# Mutating a nanobody against a putative pre-16S rRNA nuclease

The target was a putative pre-16S rRNA nuclease from a Candidatus Uhrbacteria bacterium.

Target sequence: MTLLGLDYGTKKIGLALAEGKLAVPLRVVRYETRRELREIIRTACDEHDARTIVVGIPRPLRGGASAQTKAAEEFVAWLRREISLPVVTEDERLTTAFAKRLMRDWKGKADDDAVAAALILQTYIERHAGRESRG

Starting nanobody (both chains numbered sequentially): QVQLVESGGGLVQAGGSLRLSCAASGYTDGILAVGWFRQAPGKEREGVAAMFLEVGFTLYADSVKGRFTISRDKGKNTVYLQMDSLKPEDTATYYCAAFVEVGDYEGEIHWGQGTQVTVSS

Computed backbone of the complex, before any changes:
């Protein structure tokens, strides 16, 4: 069972994969249009045989919705119309901020958005442990 | 206030192994991630390995992947860096860093004092 994790941004999207209990960063892809974005996601799903897409939703700690929250929610609604695979969400209050802060001092090849996507996906896996079993 | 103490550095021949320890004390419940960084003389500090503690997610620099392993002993509030197949290029001061939650969407990085690793030919 392969999961594709997404860290949505307005100009780039971070991708991560999990084929078991461990998520790994995949890549960051820049895009300009929703058509390009759809093809990026479809290609990644086909290439890796993904069966479920997990999208991070940034939320303020006090609740409600920020502009980033609304943009991510609109992206999910759009993606559910464009892709036949299940699309689920994961609350990412602190994980993306931690990844990006840590990666500022990181001189390796890992992209901060791909690491953020992997953290989103890993959090989803941990919260659904045993329920995500397909054995 | 969290405090970090690194240990386990030293002199080793190329091909050898070392195990670094980062012991955390003080307010450790706020630690969300621990990382190892290194800095050689005349070079910028670079990330080596990191672990996000709640979910166990790990990250490695490409230059150490397959040779270094980050791990954790939750009972001792200690994070380890096992360094195998060491190369002279791994010579550096190694720093432990903790990313600590201090408020809503806020965090601070706390650094240890560093431990020297020297790999001879």
């Amino acid at each position: 069972m392969t999961l594709l994790g997404l860290d949505y941004g307005t100009k780039k999207i971070g991708l991560a994969l999990a084929e078991g209990k461990l998520a790994v960063p995949l890549r960051v892809v820049r895009y300009e249009t929703r058509r390009e974005l759809r093809e990026i996601i479809r290609t990644a799903c086909d290439e890796h045989d993904a069966r479920t897409i997990v999208v991070g939703i940034p939320r303020p700690l006090r609740g409600g919705a920020s502009a980033q929250t609304k943009a991510a929610e609109e992206f999910v609604a759009w993606l559910r119309r464009e892709i036949s695979l299940p699309v689920v969400t994961e609350d990412e209050r602190l994980t993306t901020a931690f990844a990006k802060r840590l990666m500022r001092d990181w001189k390796g090849k890992a992209d901060d958005d791909a690491v953020a996507a992997a953290l989103i996906l890993q959090t989803y896996i941990e919260r659904h442990a045993g329920r995500e079993s397909r054995g | 206030q969290v405090q970090l103490v690194e240990s386990g550095g030293g002199l080793v021949q190329a091909g050898g192994s070392l195990r670094l320890s980062c012991a955390a004390s003080g307010y450790t419940d706020g630690i969300l991630a621990v990382g190892w960084f290194r800095q050689a003389p005349g070079k910028e500090r670079e990330g080596v390995a990191a672990m996000f503690l709640e979910v166990g997610f790990t990250l490695y620099a490409d230059s150490v992947k397959g040779r270094f392993t980050i791990s954790r002993d939750k009972g001792k509030n200690t994070v380890y860096l096992q360094m195998d197949s060491l190369k002279p290029e791994d010579t550096a001061t190694y720093y432990c860093a903790a990313f600590v939650e201090v408020g809503d969407y806020e965090g601070e990085i706390h650094w240890g004092q560093g431990t020297q690793v020297t790999v001879s030919s």

No binder here was made or tested; all structures and binding effects were predicted.

## 1. F99R and Y105R

Carrying F99R and Y105R, the nanobody was predicted to bind more weakly than the starting sequence, which remained the working design. In CDR3, F99 had rested against target F98, and Y105 against target L61 and R93. The mutant could not be placed reliably, but positive charge may have been unwelcome near target R93 and R101.

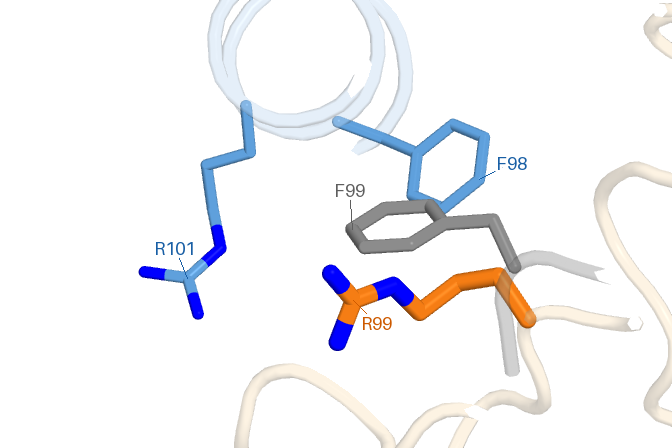
F99R near target F98 and R101, with the old side chain gray, the new one orange and target residues blue. Dashes in these pictures mark polar contacts in a single prediction; the description keeps to bonds found in a majority of the models.

## 2. F52L and F99D

The F52L/F99D mutant had weaker predicted binding than the working design and was discarded. F52, in CDR2, had covered a hydrophobic patch formed by target F98, A99, L102 and L119. Leucine offers less surface, while aspartate at 99 would bring charge to the target's F98 ring. Either could have been costly, though the mutant's position was uncertain.

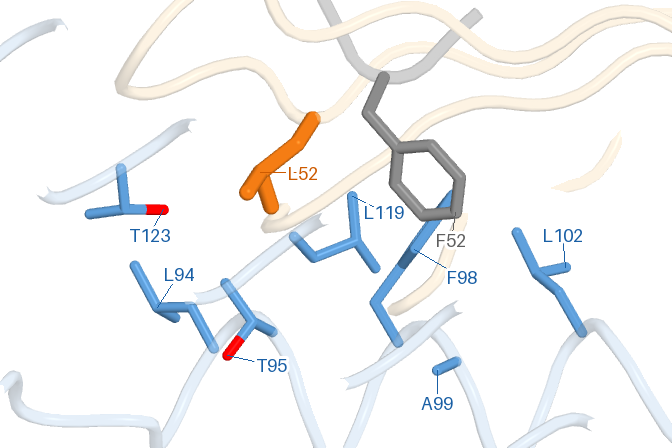
F52L with target F98, A99, L102 and L119.

## 3. L32Q and L59G

Together, L32Q and L59G weakened predicted binding and were dropped. L32, in CDR1, had touched target L94 and F98, while L59, in CDR2, had lain against target M103, W106 and V115. No dependable binding geometry emerged. Glycine has no side chain to cover that nonpolar patch, a plausible cause that could not be separated from L32Q.

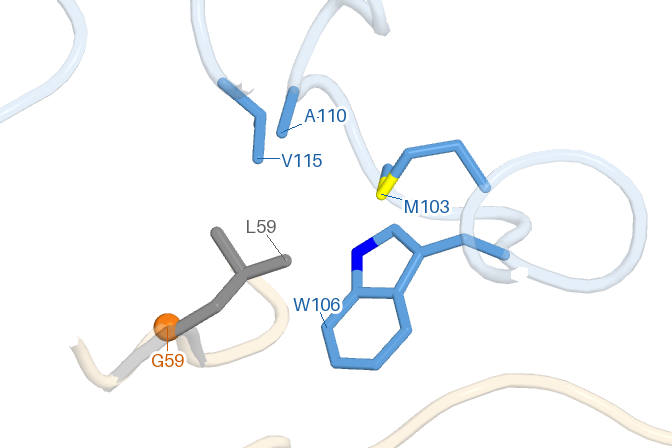
L59G, overlaid on the earlier design's pose, with target M103, W106, A110 and V115.

## 4. F57Y and G107R

Predicted affinity for the F57Y/G107R mutant went down, and the working design stood. F57, in CDR2, had contacted target P25, A118 and L119; G107, in CDR3, had no steady partner. The mutant's placement was again uncertain. Tyrosine adds only a hydroxyl, whereas arginine introduces both bulk and charge, arguably the greater disturbance.

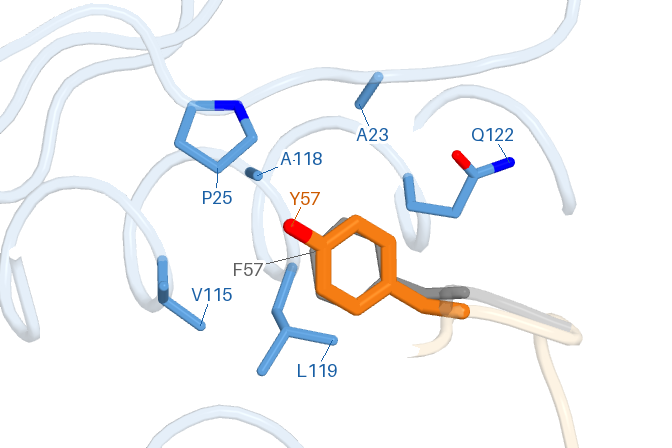
F57Y with target P25, A118, L119 and Q122.

## 5. F57Y and Y105W

With F57Y and Y105W, the nanobody was expected to bind about as well as the working design, which was retained. Y57 met target L119 and Q122, giving up P25 and A118. W105 kept target R93 and exchanged L61 for P58, R59 and P60, while binder V55 gained target T123. Gains and losses may have balanced. That Y57 was tolerated here cast suspicion on G107R in the previous mutant.

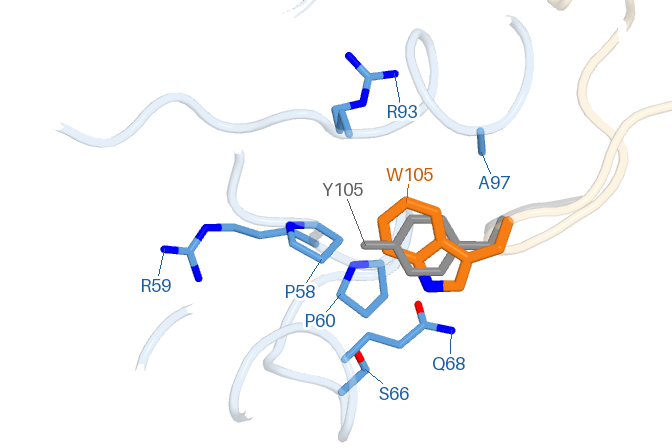
Y105W with target P58, R59, P60 and R93, the old binder overlaid on the new pose.

## 6. F99V and Y105M

Modelled binding of the F99V/Y105M mutant was stronger, and it became the working design. Although smaller than phenylalanine, V99 reached target R101 and L102 as well as F98. M105 left target L61 and R93 for the loop at P58, R59 and P60. Binder V55 and E101 gained target T123 and L61, respectively, and the binder's G56 backbone hydrogen-bonded to target E126. Replacing the rigid rings may have let CDR3 settle more closely.

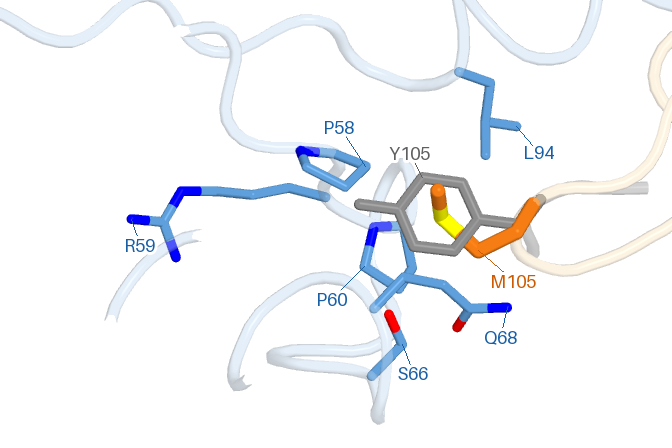
Y105M with target P58, R59 and P60, the old binder overlaid on the new pose.

## 7. E101R and G103R

The CDR3 mutations E101R and G103R left predicted binding about the same and were not kept. Binder E101 had touched target L61, L94 and F98; arginine retained only L94. Position 103 had no lasting contact before or after, and binder D104 lost target P60. The contacts did not explain why these losses cost so little.

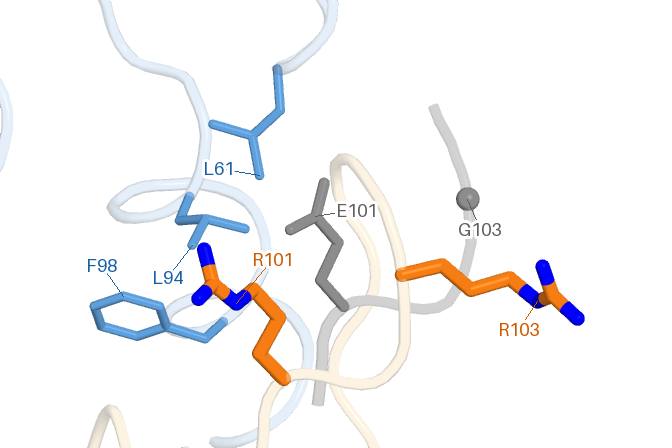
E101R and G103R with target L61, L94 and F98.

## 8. V55Y and M105Y

Predicted affinity for the V55Y/M105Y mutant fell, so the working design was unchanged. In CDR2, Y55 added target E126 to valine's contact with T123, but the neighboring G56 lost its hydrogen bond to E126. Y105 only grazed target L61 and A97, abandoning methionine's hold on P58 through P60. Either loss could have outweighed the added contact.

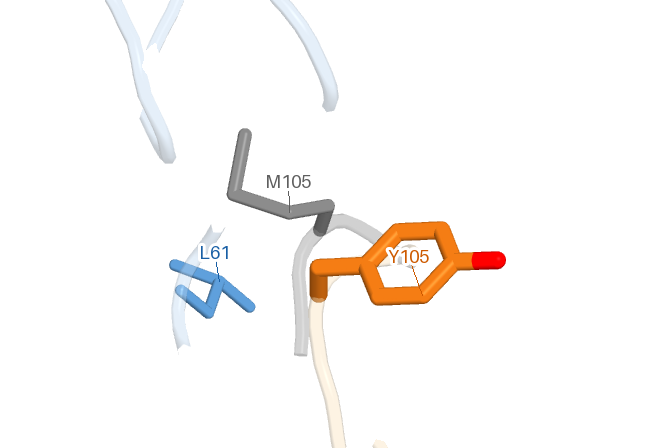
M105Y near target L61, the old binder overlaid on the new pose.

## 9. F57V and I109V

Bearing F57V and I109V, the nanobody was predicted to bind far more weakly than the working design, and both mutations were rejected. F57 had lain on target A118 and L119, and I109, in CDR3, on target R101. The mutant had no reliable placement. Both side chains shrank, and valine at 57 was perhaps too short to replace an aromatic ring.

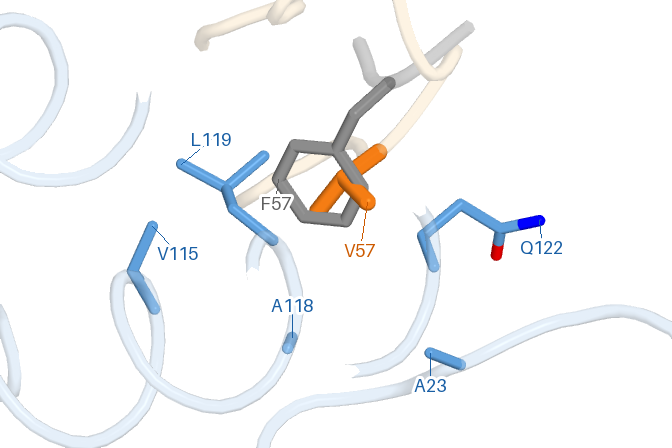
F57V with target V115, A118, L119 and Q122.

## 10. L32N and F57W

The L32N/F57W mutant showed stronger computed binding and became the working design. N32 kept leucine's contact with target F98. W57 retained target A118 and L119, added P25, V115 and Q122, and hydrogen-bonded to the backbone of A23, although binder G56 lost its bond to target E126. Tryptophan's broad ring and NH donor offered a likely explanation, but neither mutation was examined alone.

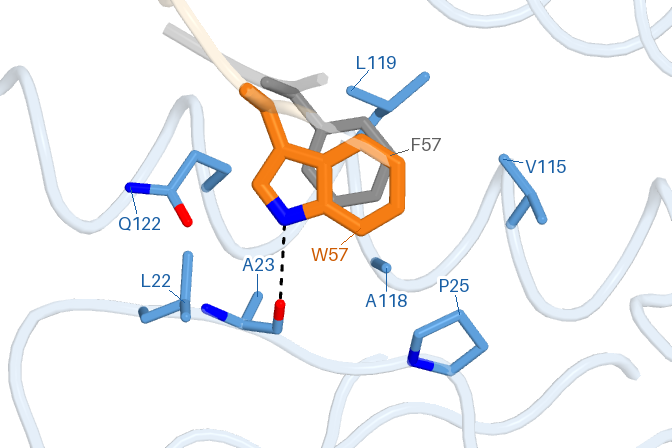
F57W with target A23, P25, V115, A118, L119 and Q122.

## 11. V55T and L59T

V55T and L59T made predicted binding much weaker and were discarded. V55 had contacted target Q122, T123 and E126; threonine kept only T123. L59 had contacted target M103, W106 and A110; threonine kept only W106. Both mutations put a hydroxyl where a hydrocarbon had packed, apparently sacrificing coverage without gaining a hydrogen bond.

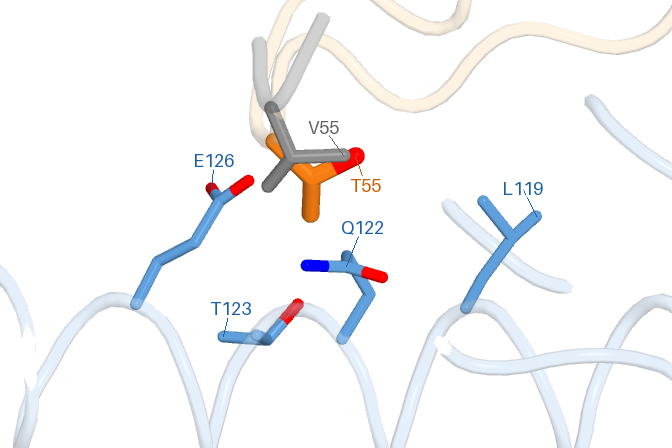
V55T with target L119, Q122, T123 and E126.

## 12. V34L and E106R

Predicted affinity for the V34L/E106R mutant dropped sharply, and the working design stood. Position 34, in CDR1, only brushed target L102 with either residue. In CDR3, R106 kept glutamate's faint contacts with target A97 and F98 and added an equally faint one with L94. These contacts did not explain the drop; charge reversal or altered nanobody packing may have contributed.

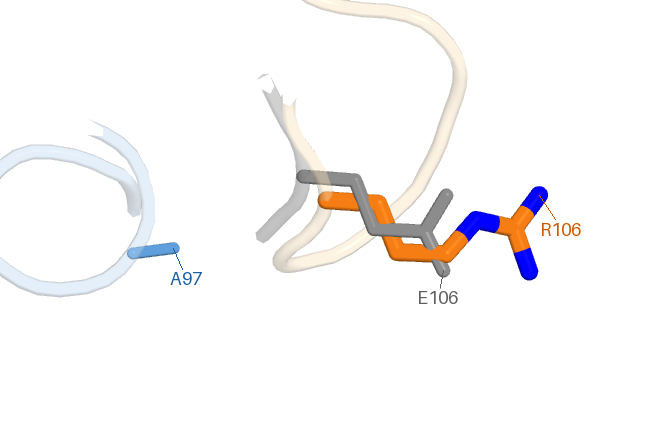
E106R near target A97.

## 13. G107V and I109Q

Carrying G107V and I109Q, the nanobody was predicted to be a stronger binder and became the working design. G107 had merely skimmed target F98 and R101, whereas valine packed against both and A97. Q109 kept isoleucine's contact with target R101, added L102 and hydrogen-bonded to D105.

Binder E101 lost target F98, but it and binder D104 formed salt bridges with target R93. D104 also hydrogen-bonded to the target's R62 backbone. The pair appeared to fill a gap along the helix and reseat CDR3.

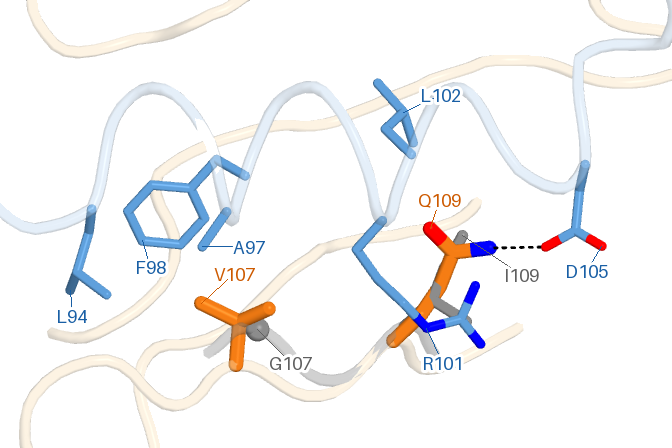
G107V and I109Q with target A97, F98, R101, L102 and D105.

## 14. V55F and G103E

For the V55F/G103E mutant, modelled binding was far weaker than that of the working design, which was retained. F55 kept target T123 but lost Q122 and E126, and E103 lacked even glycine's slight contact with target R93. Binder E54 gained a hydrogen bond to target T95. However, binder F52 lost target V115, and the salt bridges from binder E44 and E101 to target K107 and R93 disappeared. Such scattered losses suggested that the whole nanobody had shifted.

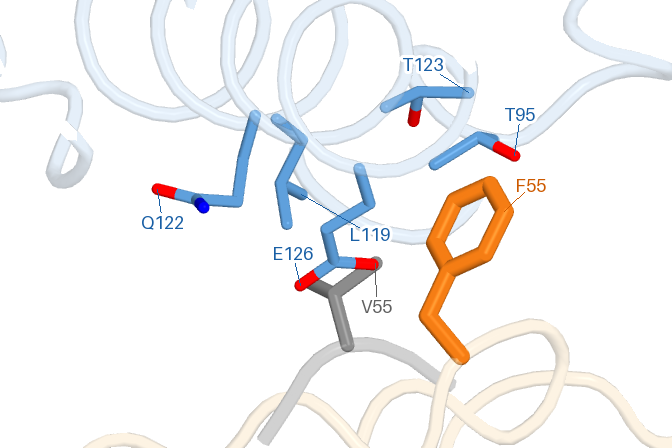
V55F with target T95, L119, Q122, T123 and E126.

## 15. G35T and V107T

G35T and V107T greatly weakened predicted binding and were not adopted. In CDR1, G35 had hardly reached target L102; threonine pressed against L102 and W106. T107 kept target F98 and hydrogen-bonded to R101 but lost A97. Binder A50 gained target L102, yet framework F37 lost L102 and W106, and framework G47 lost its backbone hydrogen bond with W106. The new side chain at 35 may have wedged the surfaces apart, although V107T could have shared the blame.

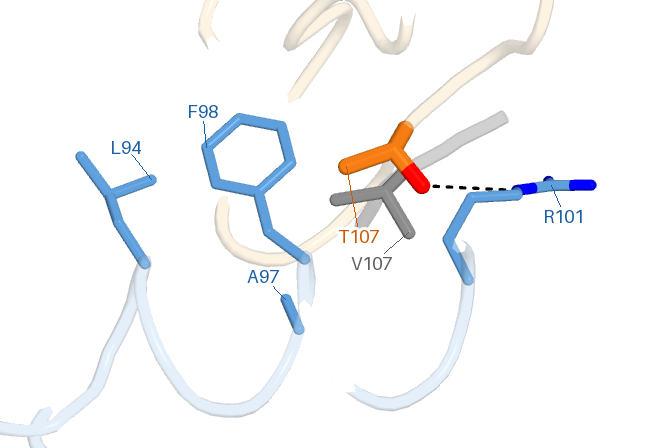
V107T with target L94, A97, F98 and R101.

## What the predictions favored

The best design was mutant 13, which combined L32N, F57W, F99V, Y105M, G107V and I109Q. It had a confidently modelled interface and far stronger predicted binding than the starting nanobody.

Final sequence: QVQLVESGGGLVQAGGSLRLSCAASGYTDGINAVGWFRQAPGKEREGVAAMFLEVGWTLYADSVKGRFTISRDKGKNTVYLQMDSLKPEDTATYYCAAVVEVGDMEVEQHWGQGTQVTVSS

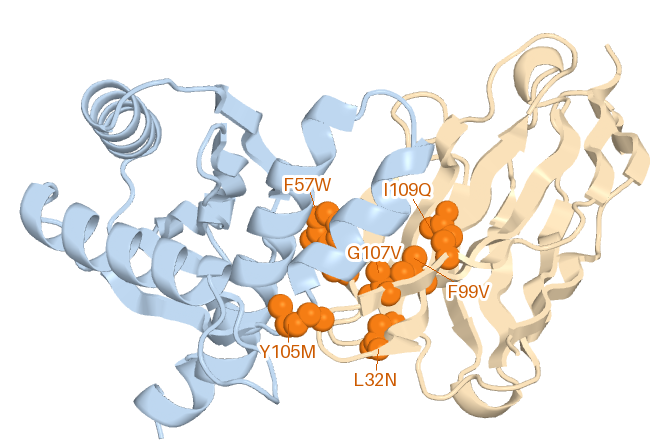
The final complex, with the target pale blue, the binder pale orange and side chains that differ from the start as orange spheres.

Because mutations came in pairs, preferences at single positions remained inferences. The predictions favored nonpolar coverage of the target's helices: binder F52 on F98, L102 and L119, binder L59 on M103 and W106, and a large aromatic at 57, best tryptophan, between P25 and L119. Compact valines suited binder positions 55, 99 and 107, while flexible methionine at 105 suited the target's P58 and P60.

Polar groups were favored where they had partners: binder Q109 with target D105, binder E101 and D104 with target R93, and binder E44 with target K107. Framework F37 and G47 sat closely against target W106, with glycine at 35 apparently leaving them room.

The predictions argued against mutants that put charge at binder positions 99 or 107, arginine at 105 or 106, smaller side chains at 52, 57 or 59, an aromatic or threonine at 55, or added bulk at 34 or 35.